Target, a bacterial DUF4440 domain-containing protein: MSFQDETAAFFANYVDAFARRDADALSELWEPVGLFPSPGGNFAMPREAFRDHCVTLMDFYRQQGVVRPLGKLLSASELFPNVAQARMAYRMEGEAGALIAEWEHVYILRRSDRWRISLTIADGEMAAWTARGAQL

Starting design, a 67-residue minibinder: SERLREFLERLDGYSFAVILYIAKAGYKAKRTNPERAERIRAQARRFLSDEDIDELLEIFEEIVKAQ

This is the structural model for those sequences.
Amino acid sequence: MSFQDETAAFFANYVDAFARRDADALSELWEPVGLFPSPGGNFAMPREAFRDHCVTLMDFYRQQGVVRPLGKLLSASELFPNVAQARMAYRMEGEAGALIAEWEHVYILRRSDRWRISLTIADGEMAAWTARGAQL
Amino acid sequence: SERLREFLERLDGYSFAVILYIAKAGYKAKRTNPERAERIRAQARRFLSDEDIDELLEIFEEIVKAQ
């Protein structure tokens, strides 16, 4: 299976897990500790905490009217053996295909026995929800 | 709320999921488990000032109480 096929399959599985609201499956697709770099510093999240925050995030999406989370792999590059970068476009749809919010994320993935996300640059989501004036 | 929107605009580039986690888990723990609340703050302090953490928790409390 090619690198491109493997990466596309990885993110199809990832988006499907969000659609099924399967926090355990999502957490297993990350390294045991995931990193969230930001302008103020880094936040490191152990898998158990990441699982809990996935539940929180999926509840938030439902509260905003999201019924269909969609994702499209925009690009993927193997930076060197077993280390990759990927860019995803996300689209959160409500009833009848109404656009709720959309953004892009960048990921670094590492492969040991399988590909897992090591970190994400998740800056686009904040701006998307802020512009919508989302209710928490 | 305009206060929340202005606060989040200062955090452009931060992970929305992480901020949401800190707000909800921190607010809940502050009310029920002081030791857990301090552990969450210690993690958040690595990339937010104490003032920003206090403001985030205060804004979230206002939102919860208005519901």

The site has two sides. A strand-and-loop surface, from target Phe36 to Phe43, meets binder Tyr14, Ser15, Val18, Ile22, Gln43 and Phe47. A helical surface, including target His53, Thr56, Leu57, Phe60, Met126 and Trp129, receives much of the binder's second helix. The binder's first helix reaches the target's last residue, Leu136.

All structures and outcomes here come from computation, and no affinity is measured. Each variant makes one edit to the best design so far and is compared with it.

## Variant 1: p.Tyr21Leu

With p.Tyr21Leu, predicted affinity decreases sharply. Tyr21, in the binder's second helix, rests against target His53, whereas the leucine variant cannot be placed reliably on the target. A flat aromatic ring may suit the histidine better than a shorter, branched side chain does.

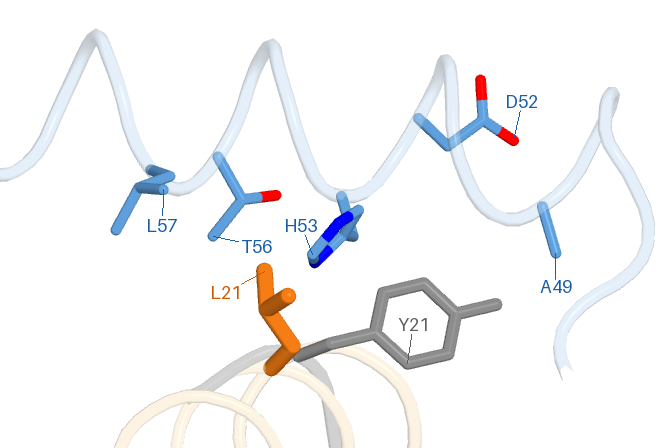
The p.Tyr21Leu edit, with the old side chain in gray, the new one in orange, and target residues including His53, Thr56 and Leu57 in blue. These views use one predicted model apiece and draw its polar contacts as dashes; only those that persist from model to model count as bonds in the text.

## Variant 2: p.Phe16Leu

The edit p.Phe16Leu is predicted to destabilize the complex greatly. From the second helix, binder Phe16 nestles among target Leu57, Phe60, Glu125, Met126 and Trp129. Leucine yields no dependable binding geometry, suggesting that hydrophobicity alone does not satisfy this partly aromatic pocket.

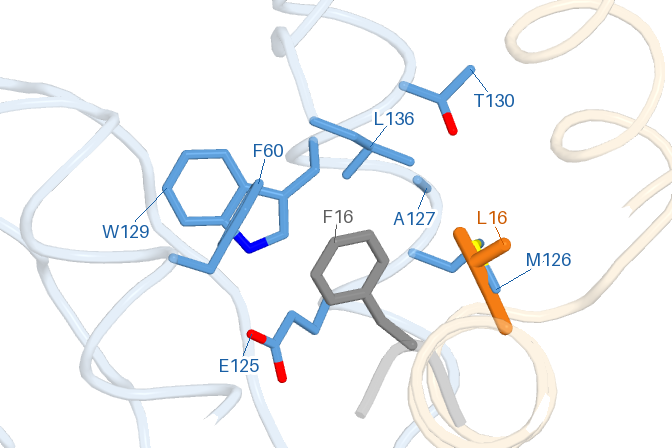
The p.Phe16Leu edit beside target Phe60, Met126 and Trp129.

## Variant 3: p.Phe16Val

Predicted affinity decreases with p.Phe16Val. The binder's placement is again uncertain, plausibly because valine also lacks a ring to set against target Phe60 and Trp129. The contacts do not explain why the smaller valine costs less than leucine.

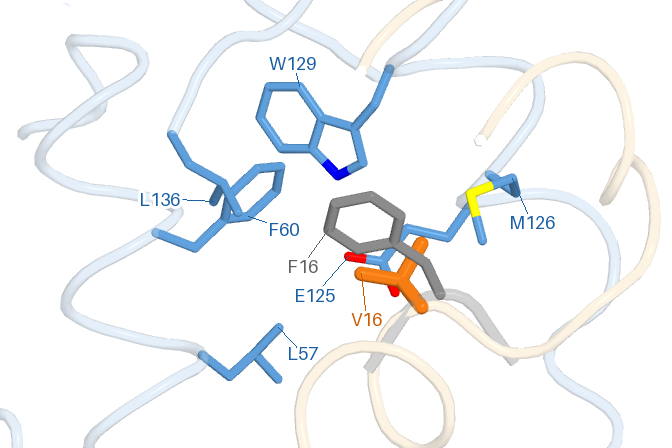
The p.Phe16Val edit among target Leu57, Phe60, Met126 and Trp129.

## Variant 4: p.Tyr14Phe

Removing a hydroxyl through p.Tyr14Phe is predicted to destabilize the complex. Tyr14, in the loop before the binder's second helix, lies along target Ser38, Pro39 and Gly40 and hydrogen-bonds to the Gly40 backbone. Phenylalanine keeps the ring but gives no trustworthy model of the complex, so the hydroxyl probably helps anchor this loop.

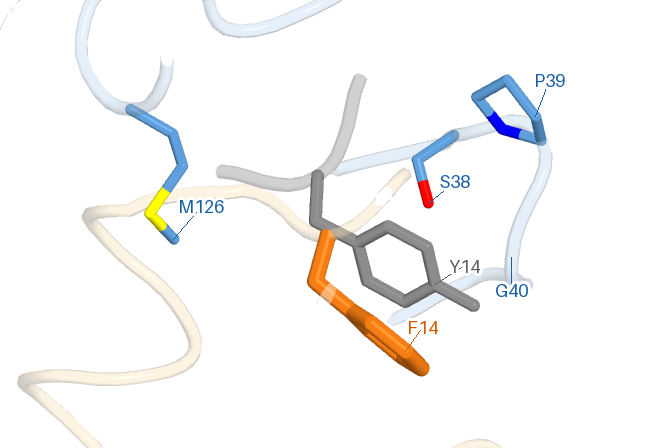
The p.Tyr14Phe edit alongside target Ser38, Pro39 and Gly40.

## Variant 5: p.Ser15Ala

A large decrease in predicted affinity follows p.Ser15Ala. Ser15, in the same binder loop, sits against target Phe36, while the alanine variant's position is unresolved. The serine hydroxyl may help shape the turn into the helix, though its contact with the target does not establish this. The starting design remains the best so far.

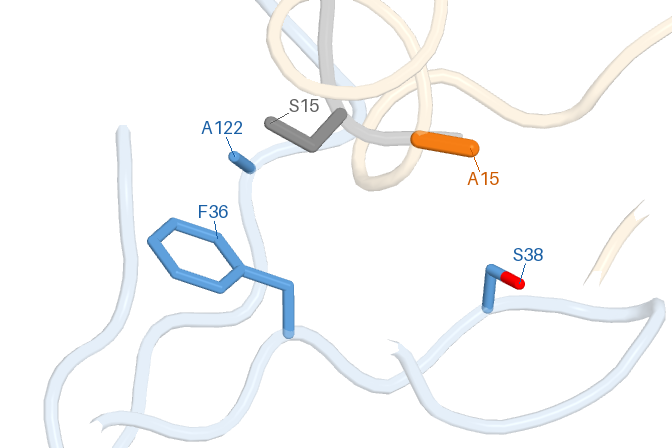
The p.Ser15Ala edit near target Phe36, Ser38 and Ala122.

## Variant 6: p.Phe47Ile

With p.Phe47Ile, predicted affinity increases. In the binder's third helix, Phe47 contacts target Gly41 and Phe43; isoleucine keeps both and adds Gly40 and Asn42. Glycines leave the target's backbone exposed, and a compact, branched side chain may settle against it more easily than a rigid ring. Ile47 is carried forward.

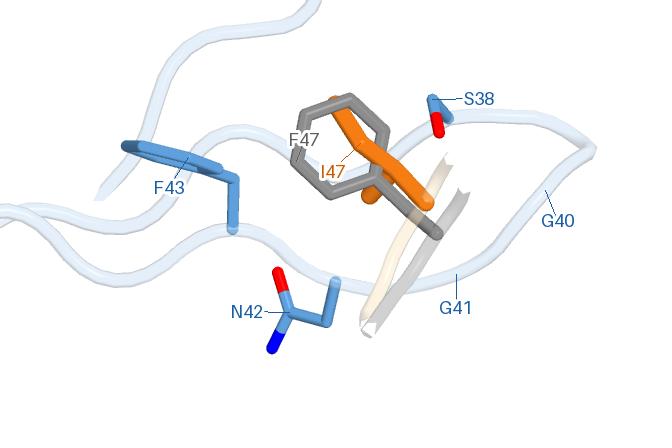
The p.Phe47Ile edit facing target Gly40, Gly41, Asn42 and Phe43.

## Variant 7: p.Glu9Asn

The edit p.Glu9Asn is predicted to destabilize the complex severely. In the best design so far, Glu9 of the first helix only grazes target Thr130, which hardly explains why the variant lacks a reliable binding mode. Asparagine removes a charge and is less suited to helices, so the effect may arise within the binder.

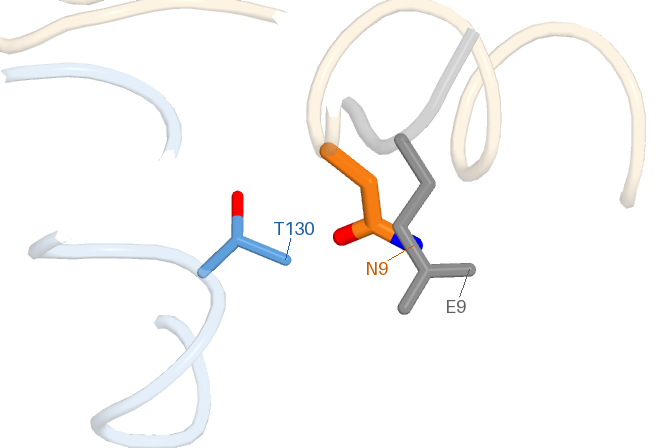
The p.Glu9Asn edit near target Thr130.

## Variant 8: p.Ser15Asp

Predicted affinity decreases steeply with p.Ser15Asp. Binder Ser15 still touches target Phe36, but aspartate leaves the docking uncertain. A negative charge beside that nonpolar ring is probably costly. Together with the alanine result, this suggests a preference for a small, neutral, polar side chain.

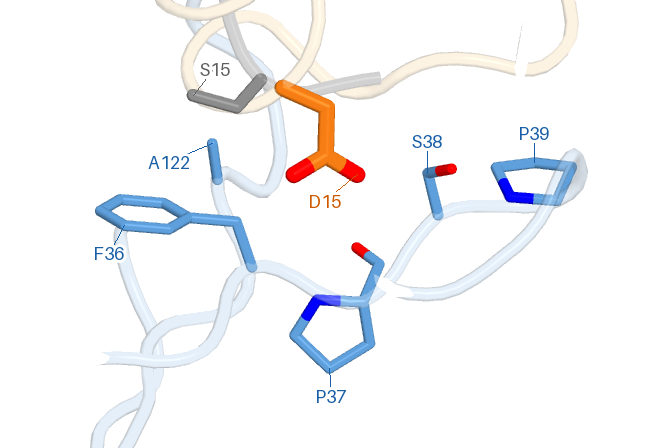
The p.Ser15Asp edit beside target Phe36, Pro37 and Ser38.

## Variant 9: p.Arg46Asn

The edit p.Arg46Asn is predicted to stabilize the complex. At this position in the binder's third helix, both side chains merely brush target Gly40, Gly41 and Asn42, so the contacts leave the gain unexplained. Asn46 joins Ile47 in the best design so far.

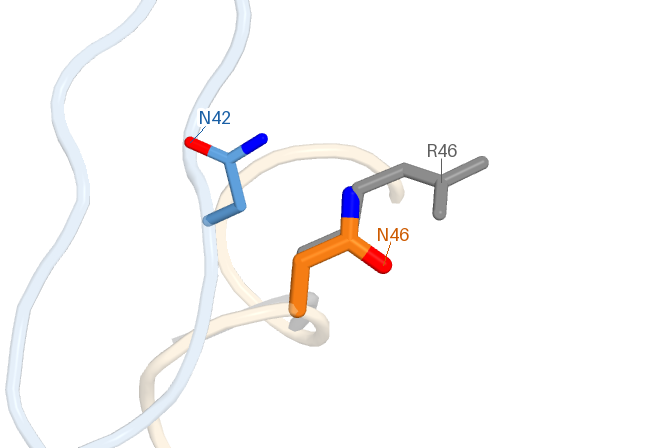
The p.Arg46Asn edit near target Asn42.

## Variant 10: p.Tyr14Ile

With p.Tyr14Ile, predicted affinity decreases. Tyrosine's packing along the target loop and its hydrogen bond to Gly40 give way to faint contact with target Ser38 and Met126. Binder Ser15, Phe16 and Leu20 also lose target Phe36, Leu57 and His53, respectively. Binder Ala17 gains contact with target Leu57, and binder Asn46 bonds to the target's Asn42 backbone, but these apparently cannot replace the tyrosine anchor.

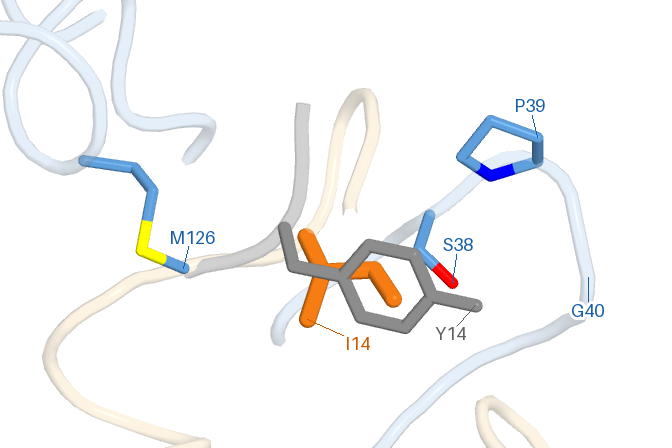
The p.Tyr14Ile edit with target Ser38, Pro39, Gly40 and Met126.

## Variant 11: p.Leu20Gln

A large increase in predicted affinity follows p.Leu20Gln. Leu20, in the binder's second helix, lies against target His53, Thr56, Leu57, Phe60 and Leu136. Glutamine keeps the packing with His53 and Leu57 and forms hydrogen bonds to His53 and the Leu136 backbone. Its amide can both donate and accept such bonds, so it probably satisfies polar groups that leucine can only cover.

Elsewhere, binder Lys24 gains a hydrogen bond to the same Leu136 backbone and binder Leu4 reaches target Gln135, while binder Phe16 loses target Leu57. Gln20 is carried forward with Asn46 and Ile47.

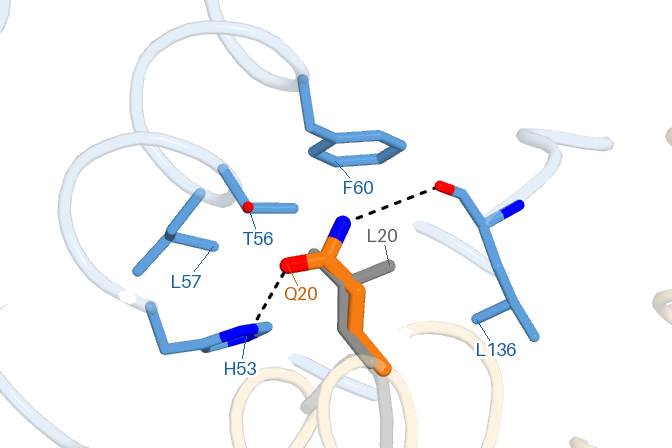
The p.Leu20Gln edit among target His53, Leu57 and Leu136.

## Variant 12: p.Phe60Leu

The edit p.Phe60Leu is predicted to destabilize the complex strongly. The binder's own Phe60, in its fourth helix, leans on target Leu136, and with leucine no convincing arrangement emerges. The larger ring may support the target's tail, the binder's core, or both.

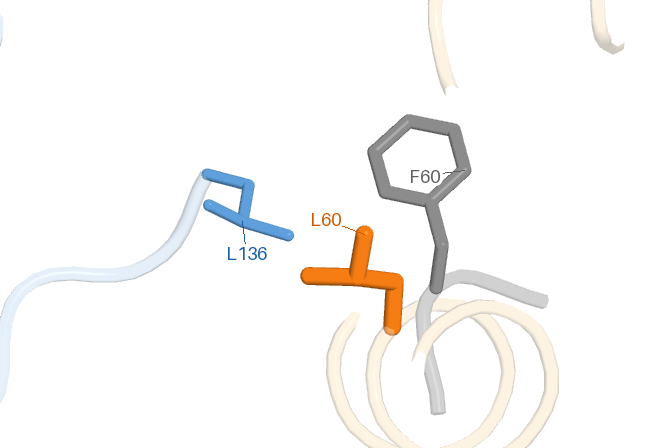
The binder's p.Phe60Leu edit beside target Leu136.

## Variant 13: p.Gln20Met

Predicted affinity decreases with p.Gln20Met. Methionine only skims target Thr56 and Phe60, giving up glutamine's hydrogen bonds to His53 and Leu136. The target's tail also loses its packing with binder Leu4 at Gln135, and its contacts with binder Phe16 and Lys24 at Leu136. Because the two side chains are similar in length, the polar tip seems to be what matters.

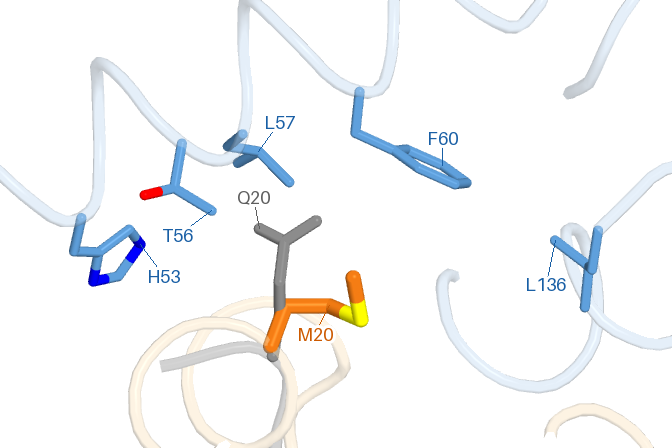
The p.Gln20Met edit with target His53, Thr56, Phe60 and Leu136.

## Variant 14: p.Ser15Asp

Repeated with Gln20 and Asn46 now in the binder, p.Ser15Asp is predicted to destabilize the complex greatly. Serine rests on target Phe36, and the aspartate variant again has no reliable placement. Gains elsewhere do not appear to relax the preference for serine.

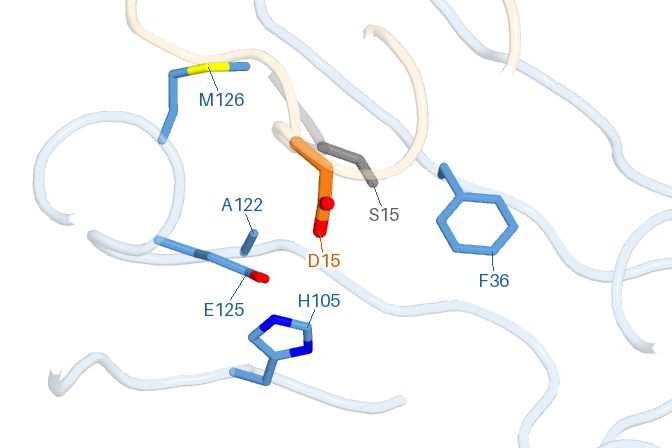
The p.Ser15Asp edit near target Phe36, Ala122 and Glu125.

## Variant 15: p.Tyr14Ser

With p.Tyr14Ser, predicted affinity decreases sharply. The bound geometry is uncertain, but serine is probably too short to cover target Ser38 and Pro39 or reach the Gly40 backbone. Taken together, the edits at binder position 14 suggest that bulk offers partial support, while tyrosine supplies both a broad surface and a well-placed hydroxyl.

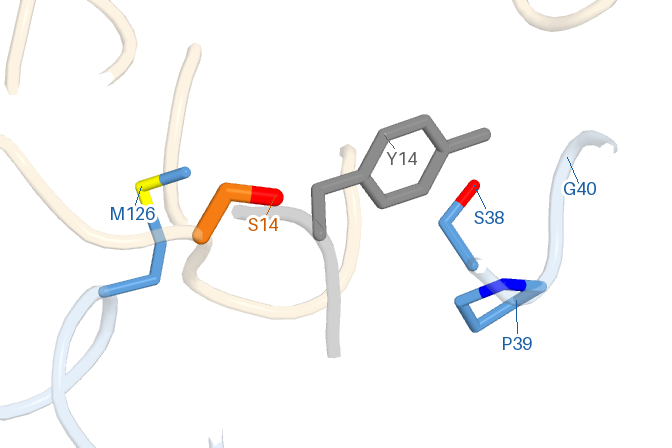
The p.Tyr14Ser edit alongside target Ser38, Pro39 and Gly40.

## Variant 16: p.Leu56Phe

A steep decrease in predicted affinity accompanies p.Leu56Phe. Leu56, in the binder's fourth helix, makes only marginal contact with target Leu136, and the variant cannot be docked with confidence. So light a contact explains little; the ring might crowd the binder's own helices or the target's tail.

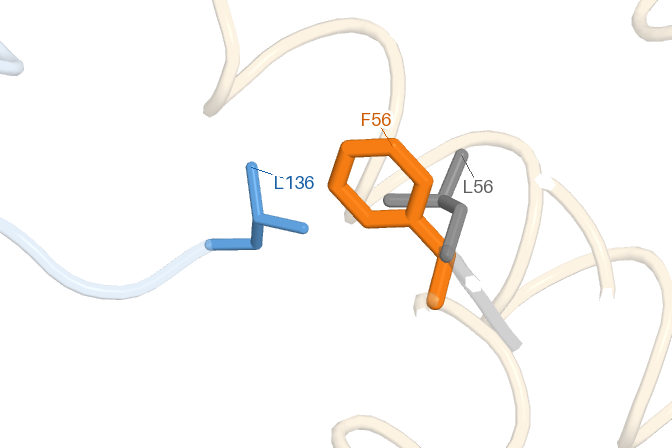
The p.Leu56Phe edit near target Leu136.

## Variant 17: p.Gln20Arg

The edit p.Gln20Arg is predicted to destabilize the complex. Arginine hydrogen-bonds to the side chain and backbone of target Thr56 and lies against Leu57, Phe60 and Leu136. However, glutamine's bonds to target His53 and Leu136 disappear, as does the bond from binder Lys24 to Leu136. Hydrogen bonds to Thr56 seem a poor trade for these, and Gln20 stays.

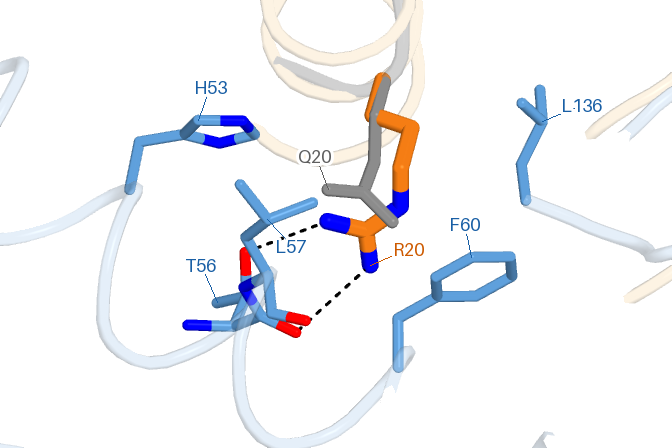
The p.Gln20Arg edit among target His53, Thr56, Leu57 and Leu136.

## The final design and the target's preferences

The overall best combines p.Leu20Gln, p.Arg46Asn and p.Phe47Ile, with a large increase in predicted affinity over the start and a confidently modelled interface.

Final design: SERLREFLERLDGYSFAVIQYIAKAGYKAKRTNPERAERIRAQARNILSDEDIDELLEIFEEIVKAQ

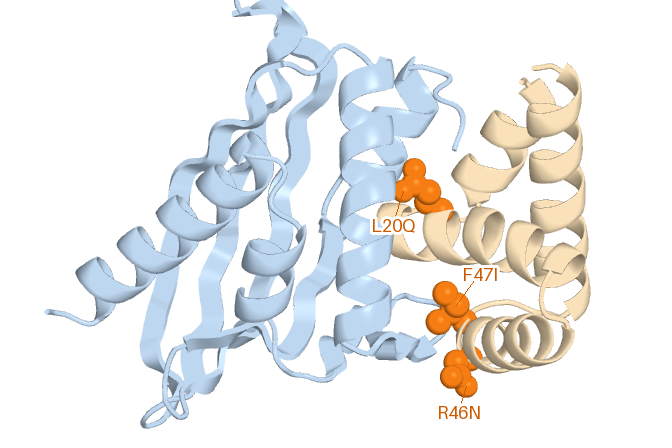
The whole final complex, with the target in pale blue, the binder in pale orange and the side chains that differ from the start as orange spheres.

On the target's helical side, the predictions favor aromatic rings at binder positions 16 and 21: phenylalanine against target Phe60, Met126 and Trp129, and tyrosine against target Phe43, Met45 and His53. At binder position 20 they favor glutamine, whose neutral amide links target His53 to the Leu136 backbone, over leucine, methionine or arginine. Binder Leu4, Lys24 and Phe60 also engage the target's tail.

On the strand-and-loop side, they favor binder Tyr14, with both ring and hydroxyl, at target Gly40; the small, neutral, polar Ser15 beside target Phe36; and the compact, hydrophobic Ile47 along target Gly40 to Phe43. Asparagine is preferred to arginine at binder position 46, for unclear reasons.

The predictions argue against aliphatic replacements for the binder's rings at 14, 16, 21 and 60, and against alanine or aspartate at 15. They also disfavor asparagine at 9 and phenylalanine at 56, so a position with little target contact is not necessarily safe to edit.